The target is a P-loop containing nucleoside triphosphate hydrolase protein from leotiomyceta.

Target sequence: MANSDPDSPVVSILFLGDAGCGKSTFFSRISQGAVGQQADRRIAPLRDGDQPFVYDIKFCNRPFRFRLYDTASPENWKLLRPDVVVLCFDVSQRLSMIHMQRYWINETIKSFMQERELPIIVLGLKRDLRSEEDPNGIIYPQEAYRIAQEMRCDKYMECSAVTGELLKEAWEDICKTGAQTTNKVDGLQGLSEGGCLIM

Starting minibinder sequence: ERSDELSTNQLLIMFTEKERRELEEIEEYEDMVEYIESKGLRGRVREYADIYEAIGFSYSYEELLRLIWEAVEEERRR

This is the structural model for those sequences.
């Protein structure tokens, strides 16, 4: 079925980051919606071959279609045209932060920003792994915020897909950022105007 | 024309999971302020005020406490 709906802006969101940093768990968890009243539900894996994962979400009485990709997408991610890039790292693995600073941001600029601007969000995943037991390699939010600012990224967010901590809030902010990229074309004049909340 | 507000996620990141659970039990702003003082978190809140200022959000300490309170209330309602 063709998914071209002329009344629903399409927003493509590309998640970049090291393998194993938590991107796929994030996708699986948001596919299940808000954490339900049965907190013992298992996180079901999504298939990489089913990307993009699609979410039709209304806000401000207007539907948006979000398409989510990561580096495991069947399509070559360097050839996509994302509207938002989310740079992901694991807060418990400093090497993933270093790769974000030295590789993923540069690939974003090289692949997507030669002729256009787009918002870049930094997302710290696995926030639940900040443990007093092993502080080595842990990135705390103060450092992550400063690194995101030094990289000139638009926002820093954190969550844990395993526990659900701050997950809904991160997803909402990502979707709001994506919806705002349509303001220039579709007359969606400031998502801040009507008190309309995405989600 | 754009929203340049700090989100609930951005405001609550400074707290550990345990701190966030304890904050959820607090029902009055003044009790949250006392919690922050008694747990030695004043320095952390000031540190984040500086971080937010660097990204374009200039808040006094008291203004930031009010925003944190609003974020705690918003999270609780969800």
């Amino acid at each position: 079925m063709a998914n071209s709906d002329p009344d629903s802006p399409v927003v493509s969101i590309l998640f970049l980051g090291d393998a194993g940093c938590g991107k796929s768990t994030f996708f699986s968890r948001i596919s299940q919606g808000a954490v339900g009243q049965q907190a013992d539900r298992r996180i079901a894996p999504l298939r990489d071959g089913d990307q993009p994962f699609v979410y039709d979400i209304k806000f401000c009485n207007r539907p948006f279609r979000f398409r989510l990709y990561d580096t495991a997408s069947p399509e070559n991610w360097k050839l996509l045209r994302p509207d938002v890039v989310v740079l992901c790292f694991d807060v418990s693995q400093r090497l993933s932060m270093i790769h974000m600073q030295r590789y993923w941001i540069n690939e974003t600029i090289k692949s997507f920003m030669q002729e256009r601007e787009l918002p870049i969000i930094v997302l710290g995943l696995k926030r639940d792994l900040r443990s007093e037991e092993d502080p080595n390699g842990i990135i705390y939010p103060q450092e992550a915020y400063r690194i995101a600012q030094e990289m000139r990224c638009d926002k820093y967010m954190e969550c844990s897909a395993v526990t659900g901590e701050l997950l809904k809030e991160a997803w909402e902010d990502i979707c709001k950022t994506g919806a705002q990229t349509t303001n220039k074309v579709d007359g969606l004049q400031g998502l801040s105007e009507g008190g309309c909340l995405i989600m | 024309e754009r929203s340049d507000e700090l989100s609930t996620n951005q405001l609550l990141i400074m707290f550990t999971e345990k701190e966030r659970r304890e904050l959820e039990e607090i029902e009055e702003y003044e009790d949250m302020v006392e919690y922050i003082e008694s747990k030695g978190l004043r320095g952390r809140v000031r540190e984040y005020a500086d971080i937010y200022e660097a990204i374009g959000f200039s808040y006094s300490y008291e203004e930031l406490l009010r925003l944190i309170w609003e974020a705690v209330e918003e999270e609780r309602r969800r």

All structures and binding outcomes here are computed, and none is measured.

## Variant 1

Binder Ile13 nestles among target Pro141, Tyr145, Tyr156, Met157 and Glu158, Glu17 lies against target Glu165, and Glu47 hydrogen-bonds to target Gln142. Is p.Ile13Met with p.Glu17Gly and p.Glu47Arg an upgrade?

Prediction: No, a large downgrade. No reliable binding arrangement emerges, so contacts cannot explain the loss. The starting design remains the incumbent, the best so far and the basis for further edits.

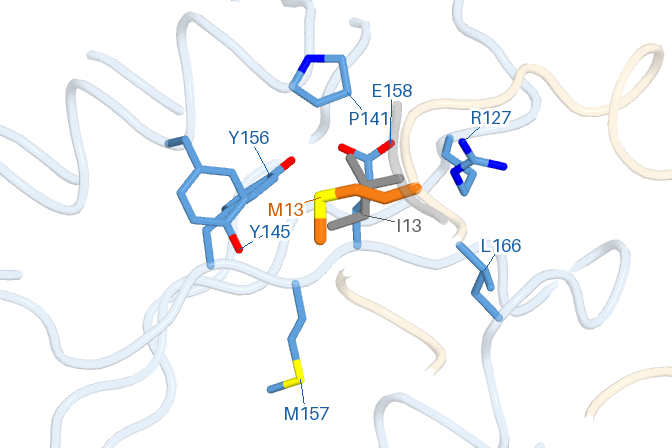
The p.Ile13Met site, with the old side chain gray, the new one orange, and target residues including Pro141 and Tyr145 blue. Each close-up shows one of several predicted models, with close polar atoms joined by dashes; a bond that most other predictions lack is treated as absent in the text.

## Variant 2

Binder Arg20 forms a salt bridge with target Glu165, while Glu47 and the Ala54 backbone hydrogen-bond to target Gln142 and Gln149, respectively. What is the expected affinity change for p.Arg20Glu, p.Glu47Met and p.Ala54Thr?

Prediction: A large decrease. The binder's placement is uncertain. Glu20 might repel target Glu165, but its effect is not isolated.

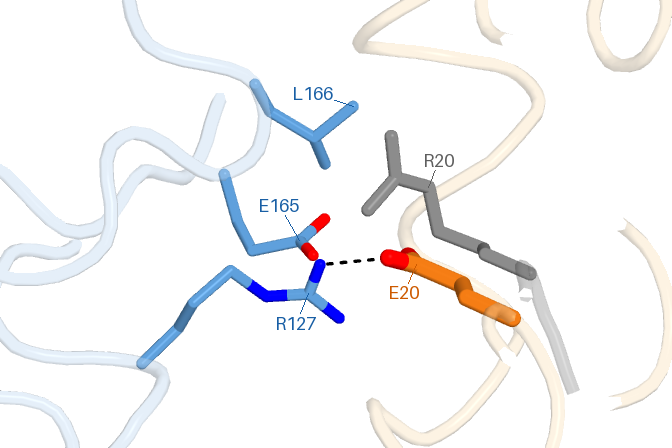
The p.Arg20Glu site with target Arg127, Glu165 and Leu166.

## Variant 3

Binder Glu1 has no lasting contact, while Glu17 and Glu75 sit near target Glu165 and Glu169. What do p.Glu1Met, p.Glu17Gly and p.Glu75Tyr do to affinity?

Prediction: They raise it greatly, and all three enter the incumbent. Met1 rests on target Pro119 and Thr181, and Gly17 only grazes the surface. Tyr75 lies against target Leu166 and Glu169, hydrogen-bonding to the Leu166 backbone. Added packing and less repulsion between acids probably outweigh the loss of Ile13's backbone bond to target Arg127 and Arg78's salt bridge to target Glu172.

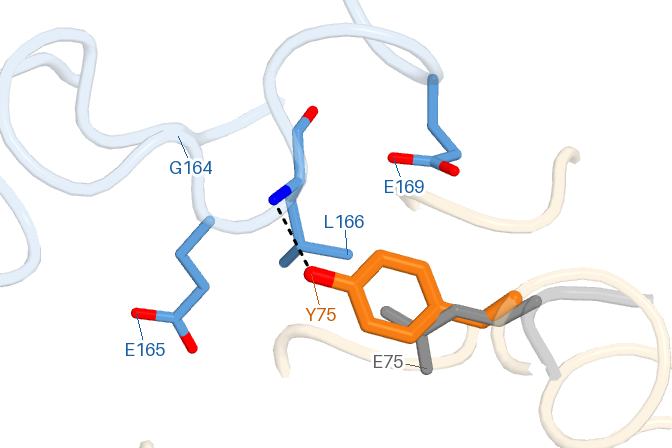
The p.Glu75Tyr site with target Glu165, Leu166 and Glu169.

## Variant 4

Binder Glu5 touches target Met199, and Tyr75 bonds to the backbone of target Leu166. Any binding penalty from p.Glu5Lys with p.Tyr75Phe?

Prediction: Yes, a heavy penalty. Lys5 still touches target Met199, but Phe75 keeps only target Glu169. Phenylalanine lacks tyrosine's hydroxyl, so the missing hydrogen bond is a likely cause, though the charge reversal at position 5 may contribute.

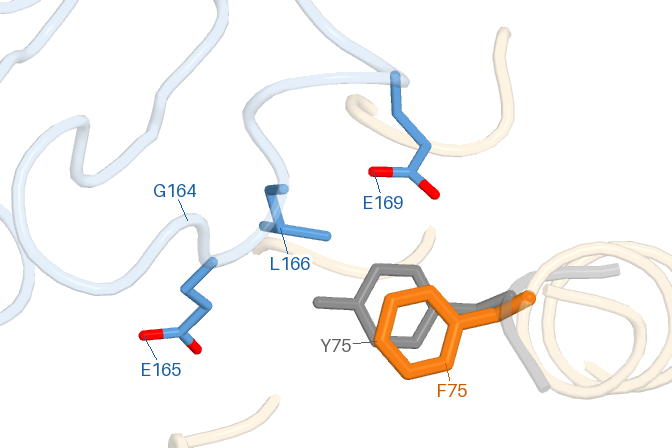
The p.Tyr75Phe site with target Leu166 and Glu169.

## Variant 5

Binder Asn9 hydrogen-bonds to the target backbone at Glu158 and Leu166. Met1 touches target Pro119 and Thr181, and Ile55 meets target Tyr145 and Gln149. Do p.Met1Arg, p.Asn9Thr and p.Ile55Phe help or hurt?

Prediction: They hurt badly. Arg1 loses its hold, and Thr9 makes neither backbone bond, probably because its polar group cannot reach. Phe55 adds target Ala148 and Asp154, but binder Ala54 loses its bond to target Gln149.

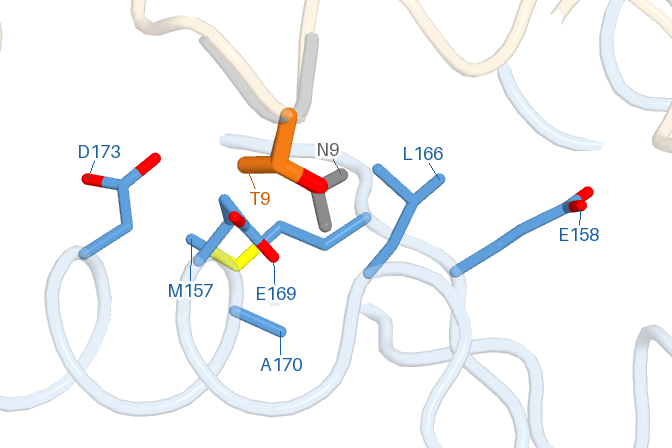
The p.Asn9Thr site with target Met157, Glu158, Leu166 and Glu169.

## Variant 6

Binder Arg20 pairs with target Glu165, Lys39 has no stable partner on the target, and Ile51 touches target Gln142 and Tyr145. Is p.Arg20Leu with p.Lys39Arg and p.Ile51Val an upgrade?

Prediction: Yes, an upgrade, and all three carry forward. Leu20 lies against target Glu165 and Leu166, Val51 keeps only target Tyr145, and Arg39 stays unengaged. Binder Ile13 regains its backbone bond to target Arg127. Nonpolar packing may serve position 20 better than a salt bridge.

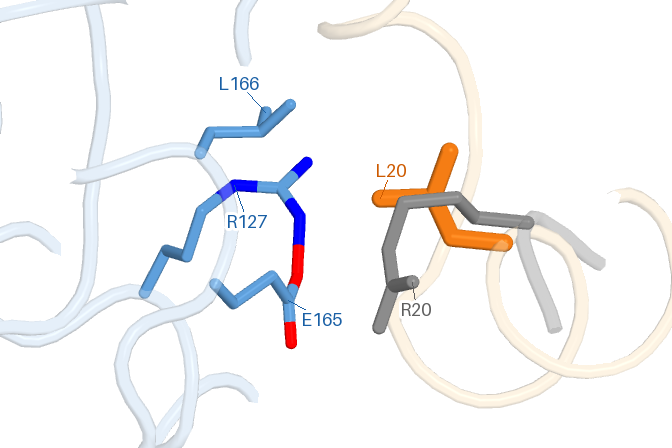
The p.Arg20Leu site with target Arg127, Glu165 and Leu166.

## Variant 7

Binder Met1 touches target Pro119, Gln180 and Thr181, and the Gln10 backbone bonds to target Tyr145. Binder Tyr48 covers target Pro141 and Tyr145 and hydrogen-bonds to Gln142. What affinity change is expected from p.Met1Trp, p.Gln10Tyr and p.Tyr48Thr?

Prediction: A large decrease. Trp1 merely brushes target Asp154, Tyr10 trades its bond for packing against target Tyr145, and Thr48 loses contact. Giving up the grip at both positions 1 and 48 plausibly explains the drop.

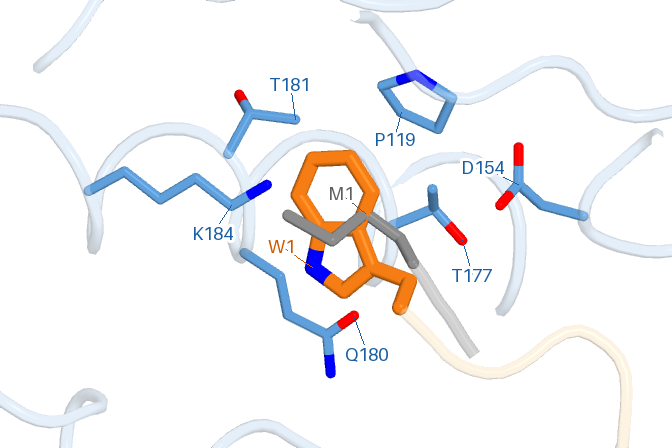
The p.Met1Trp site with target Pro119, Asp154, Gln180 and Thr181.

## Variant 8

The binder's Ala54 backbone bonds to target Gln149, Ile55 touches target Tyr145, and Tyr75 bonds to target Leu166. What do p.Ala54Gly, p.Ile55Val and p.Tyr75Arg do to affinity?

Prediction: They lower it. Gly54 keeps its bond, and Val55 shifts to target Gln149. Arg75 retains its packing and gains a salt bridge with target Glu169, but drops the bond to Leu166. The charge pair apparently cannot repay the combined losses.

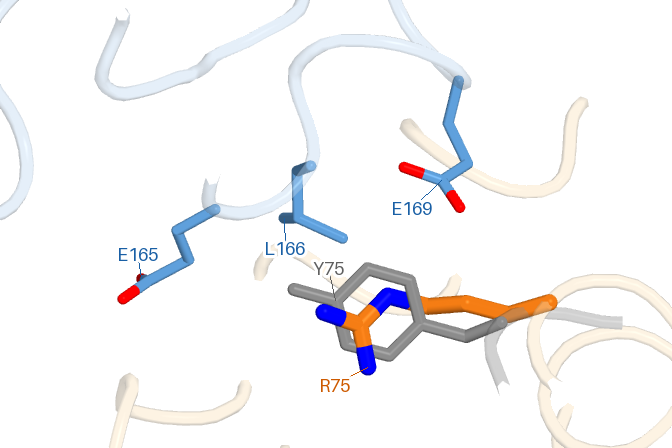
The p.Tyr75Arg site with target Glu165, Leu166 and Glu169.

## Variant 9

Binder Gln10 and Ile13 both meet target Tyr145, the first by a backbone bond and the second by packing. Any binding penalty from p.Gln10Phe with p.Ile13Leu?

Prediction: Yes, a steep one. Phe10 touches target Tyr145 without the bond, and Leu13 loses target Tyr145 and Met157. Binder Tyr48 also leaves Tyr145. Leucine branches farther from the backbone than isoleucine and may fit less well, though Phe10 could equally be disturbing this patch.

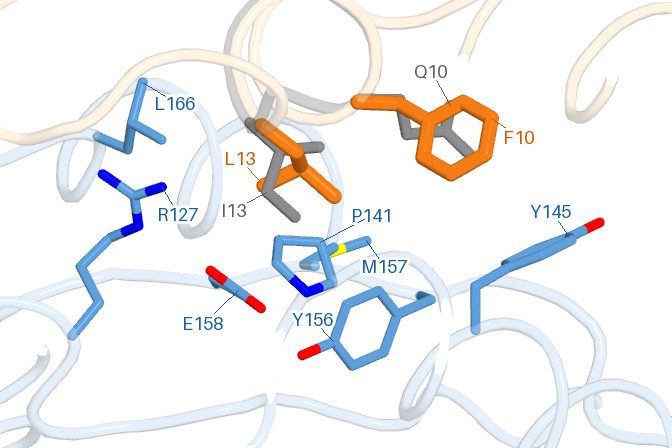
The p.Ile13Leu and p.Gln10Phe sites with target Pro141, Tyr145 and Met157.

## Variant 10

Binder Arg2 skims target Asp154, Leu20 rests on target Glu165 and Leu166, and Val51 touches target Tyr145. Do p.Arg2His, p.Leu20Pro and p.Val51Trp help or hurt?

Prediction: They hurt severely. With no dependable model of the complex, only general chemistry offers reasons: proline may disrupt the binder's second helix, and tryptophan may crowd position 51.

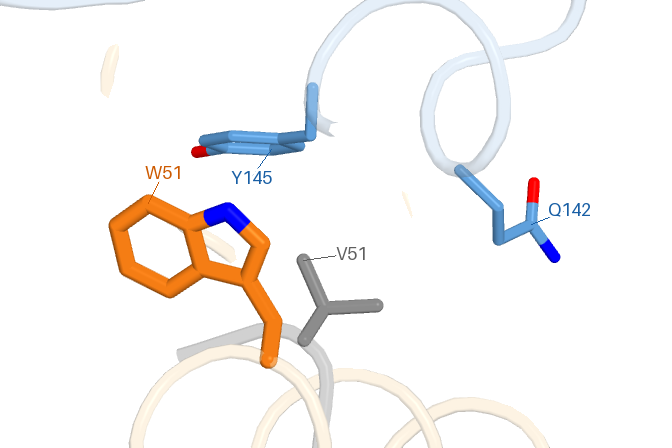
The p.Val51Trp site, overlaid on the incumbent's pose, with target Gln142 and Tyr145.

## Variant 11

Binder Ser3 grazes target Gln180 and Met199, Asn9 bonds to the backbone of target Glu158 and Leu166, and Tyr52 touches target Tyr145. Is p.Ser3Arg with p.Asn9Gln and p.Tyr52Trp an upgrade?

Prediction: No, a major downgrade. Gln9 preserves the backbone bonds, but Arg3 has no lasting contact and Trp52 scarcely reaches target Tyr145. Binder Gln10 and Tyr48 also lose their interactions with that tyrosine, so the trouble may lie around it.

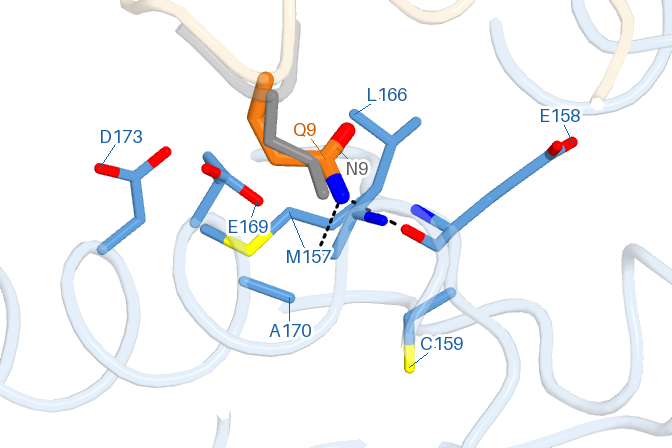
The p.Asn9Gln site with target Met157, Glu158, Leu166 and Ala170.

## Variant 12

Binder Arg2 and Asp4 only brush target Asp154 and Met199, respectively. What is the expected affinity change for p.Arg2Pro with p.Asp4Gly?

Prediction: None to speak of, and the incumbent stays. Neither new residue holds on to the target, suggesting that these loop positions contribute little.

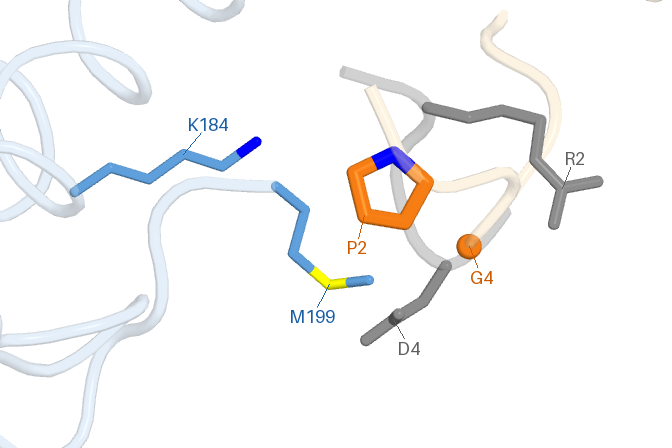
The p.Asp4Gly and p.Arg2Pro sites with target Lys184 and Met199.

## Variant 13

Binder Ile13 sits among target Pro141, Tyr145 and Tyr156 through Glu158, while Thr16 and Gly17 lightly touch target Arg127 and Glu165. What do p.Ile13Trp, p.Thr16Trp and p.Gly17Tyr do to affinity?

Prediction: They lower it sharply. The binder cannot be placed with confidence. Three large rings so close together may overfill the available space.

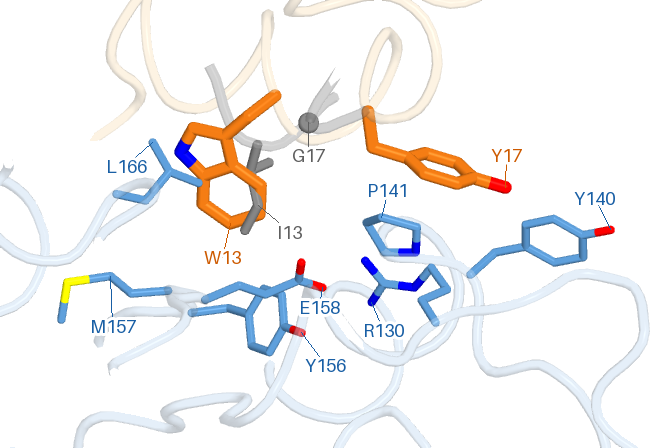
The p.Ile13Trp and p.Gly17Tyr sites with target Arg130, Tyr140, Pro141 and Tyr156.

## Variant 14

Binder Ile13 and Tyr48 both press against target Pro141 and Tyr145, and Tyr48 also bonds to target Gln142. Any binding penalty from p.Ile13His with p.Tyr48Ser?

Prediction: Yes, a penalty. His13 keeps most of isoleucine's contacts but loses target Met157, while Ser48 hardly reaches target Gln142. Removing the ring at position 48 is a plausible cost, though binder Met1 and Gln10 also lose backbone bonds.

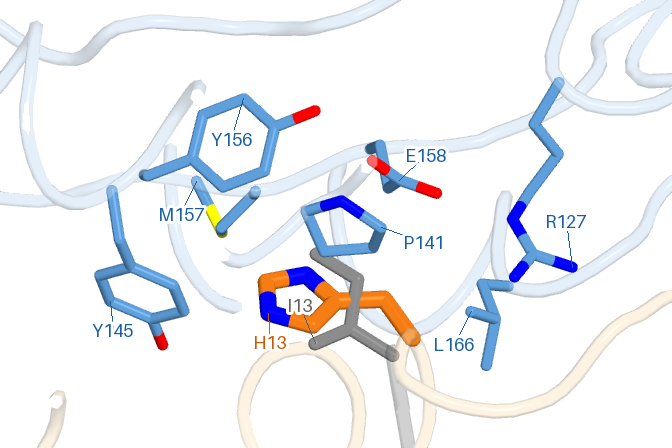
The p.Ile13His site with target Pro141, Tyr145 and Met157.

## Variant 15

Again, binder Ile13 and Tyr48 start against target Pro141 and Tyr145. Does p.Ile13Lys with p.Tyr48Met help or hurt?

Prediction: It hurts greatly. No trustworthy bound structure results. Lysine may bury a charge among largely nonpolar neighbors, and methionine lacks tyrosine's ring and hydroxyl.

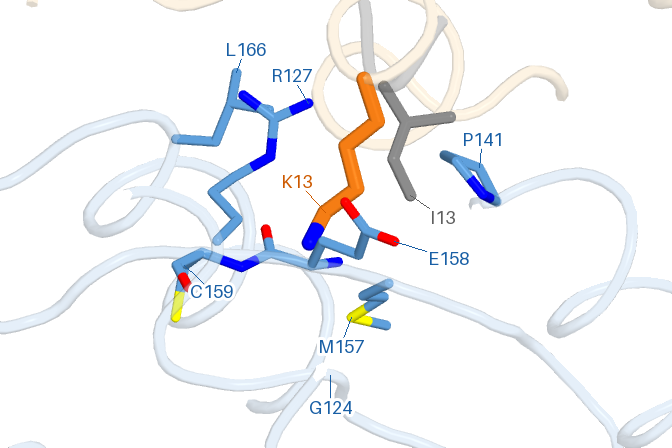
The p.Ile13Lys site, overlaid on the incumbent's pose, with target Arg127, Pro141 and Glu158.

## Variant 16

Binder Gln10, Ile13 and Tyr48 all converge on target Tyr145. Is p.Gln10Met with p.Ile13Val and p.Tyr48Thr an upgrade?

Prediction: No, a large downgrade. Met10 touches target Tyr145 without the backbone bond, and Val13's packing shrinks to target Pro141 and Glu158. Thr48 bonds to target Gln142 but loses the ring's packing. Binder Glu47 and Ala54 lose hydrogen bonds too, suggesting a broad loosening that cannot be assigned to one edit.

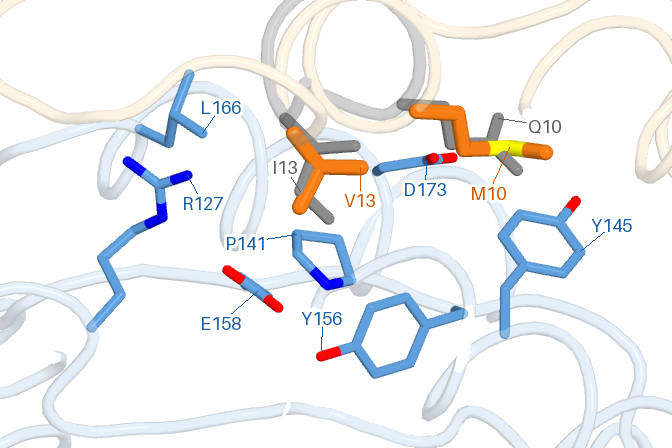
The p.Ile13Val and p.Gln10Met sites with target Pro141, Tyr145 and Glu158.

## Variant 17

Binder Gly17 skims target Arg127 and Glu165, and Leu20 lies against target Glu165 and Leu166. What affinity change is expected from p.Gly17Ser with p.Leu20Lys?

Prediction: A large decrease. Ser17 gains a hydrogen bond and Lys20 a salt bridge, both to target Glu165, while binder Met1 loses its backbone bond to target Asp154. These contacts explain the drop poorly. Stripping water from the new polar groups may cost more than their bonds return.

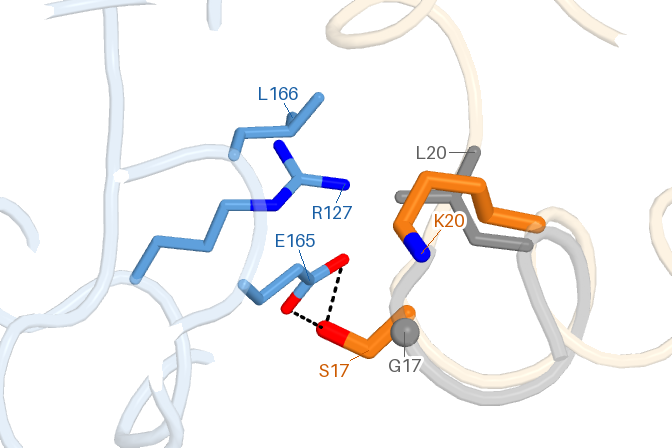
The p.Leu20Lys and p.Gly17Ser sites with target Arg127, Glu165 and Leu166.

## Variant 18

Binder Ile13 contacts target Pro141, Tyr145 and Tyr156 through Glu158, while Val51 touches only target Tyr145. What do p.Ile13Val and p.Val51Ile do to affinity?

Prediction: They raise it, and both are kept. Val13 retains its backbone bond to target Arg127 and its packing with Tyr145 and Glu158. Ile51 reaches target Gln142 again, and binder Arg78 picks up target Gly36. The larger residue at 51 may complement the smaller one at 13. Valine at 13 is evidently acceptable here, which shifts suspicion in variant 16 toward positions 10 and 48.

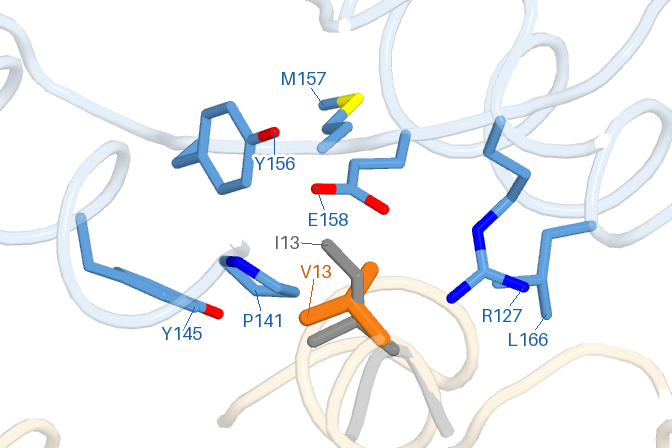
The p.Ile13Val site with target Arg127, Tyr145 and Glu158.

## What the target wants

Variant 18 is the best design overall, predicted to bind far better than the start. It carries p.Glu1Met, p.Ile13Val, p.Glu17Gly, p.Arg20Leu, p.Lys39Arg and p.Glu75Tyr, with position 51 back at isoleucine.

Final sequence: MRSDELSTNQLLVMFTGKELRELEEIEEYEDMVEYIESRGLRGRVREYADIYEAIGFSYSYEELLRLIWEAVEEYRRR

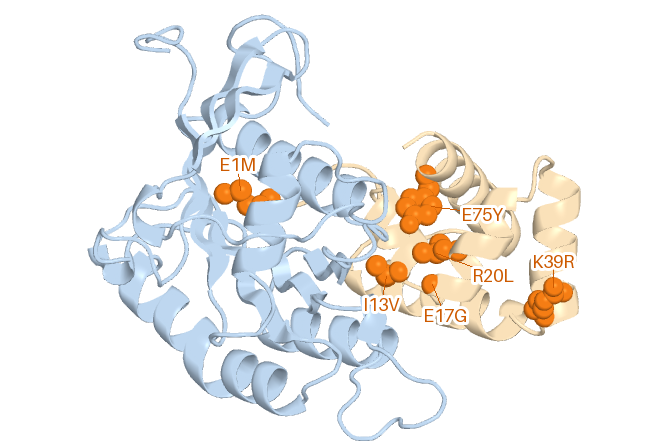
The final complex, with the target pale blue, the binder pale orange, and side chains that differ from the start as orange spheres.

The predictions favor a binder that surrounds target Tyr145 and hydrogen-bonds to the target backbone. On the binder's first helix, that means Asn9 reaching target Glu158 and Leu166, Gln10 keeping its backbone bond, and a compact, beta-branched valine or isoleucine at 13. On the fourth helix, Tyr48 supplies both a ring and hydrogen bonds, supported by medium-sized nonpolar residues at 51 and 55.

Around the target's acidic Glu165 and Glu169, the predictions favor uncharged binder residues: glycine at 17, leucine at 20, and tyrosine at 75, with its bond to the target Leu166 backbone. Methionine is favored at position 1, although it is not a steady contact in the final complex.

Because the edits come in groups, each preference is an inference. With that caution, the predictions argue against acids facing the acidic patch, bulk or charge at 13, small residues at 48, proline within the second helix, and trading nonpolar packing or a backbone hydrogen bond for a salt bridge.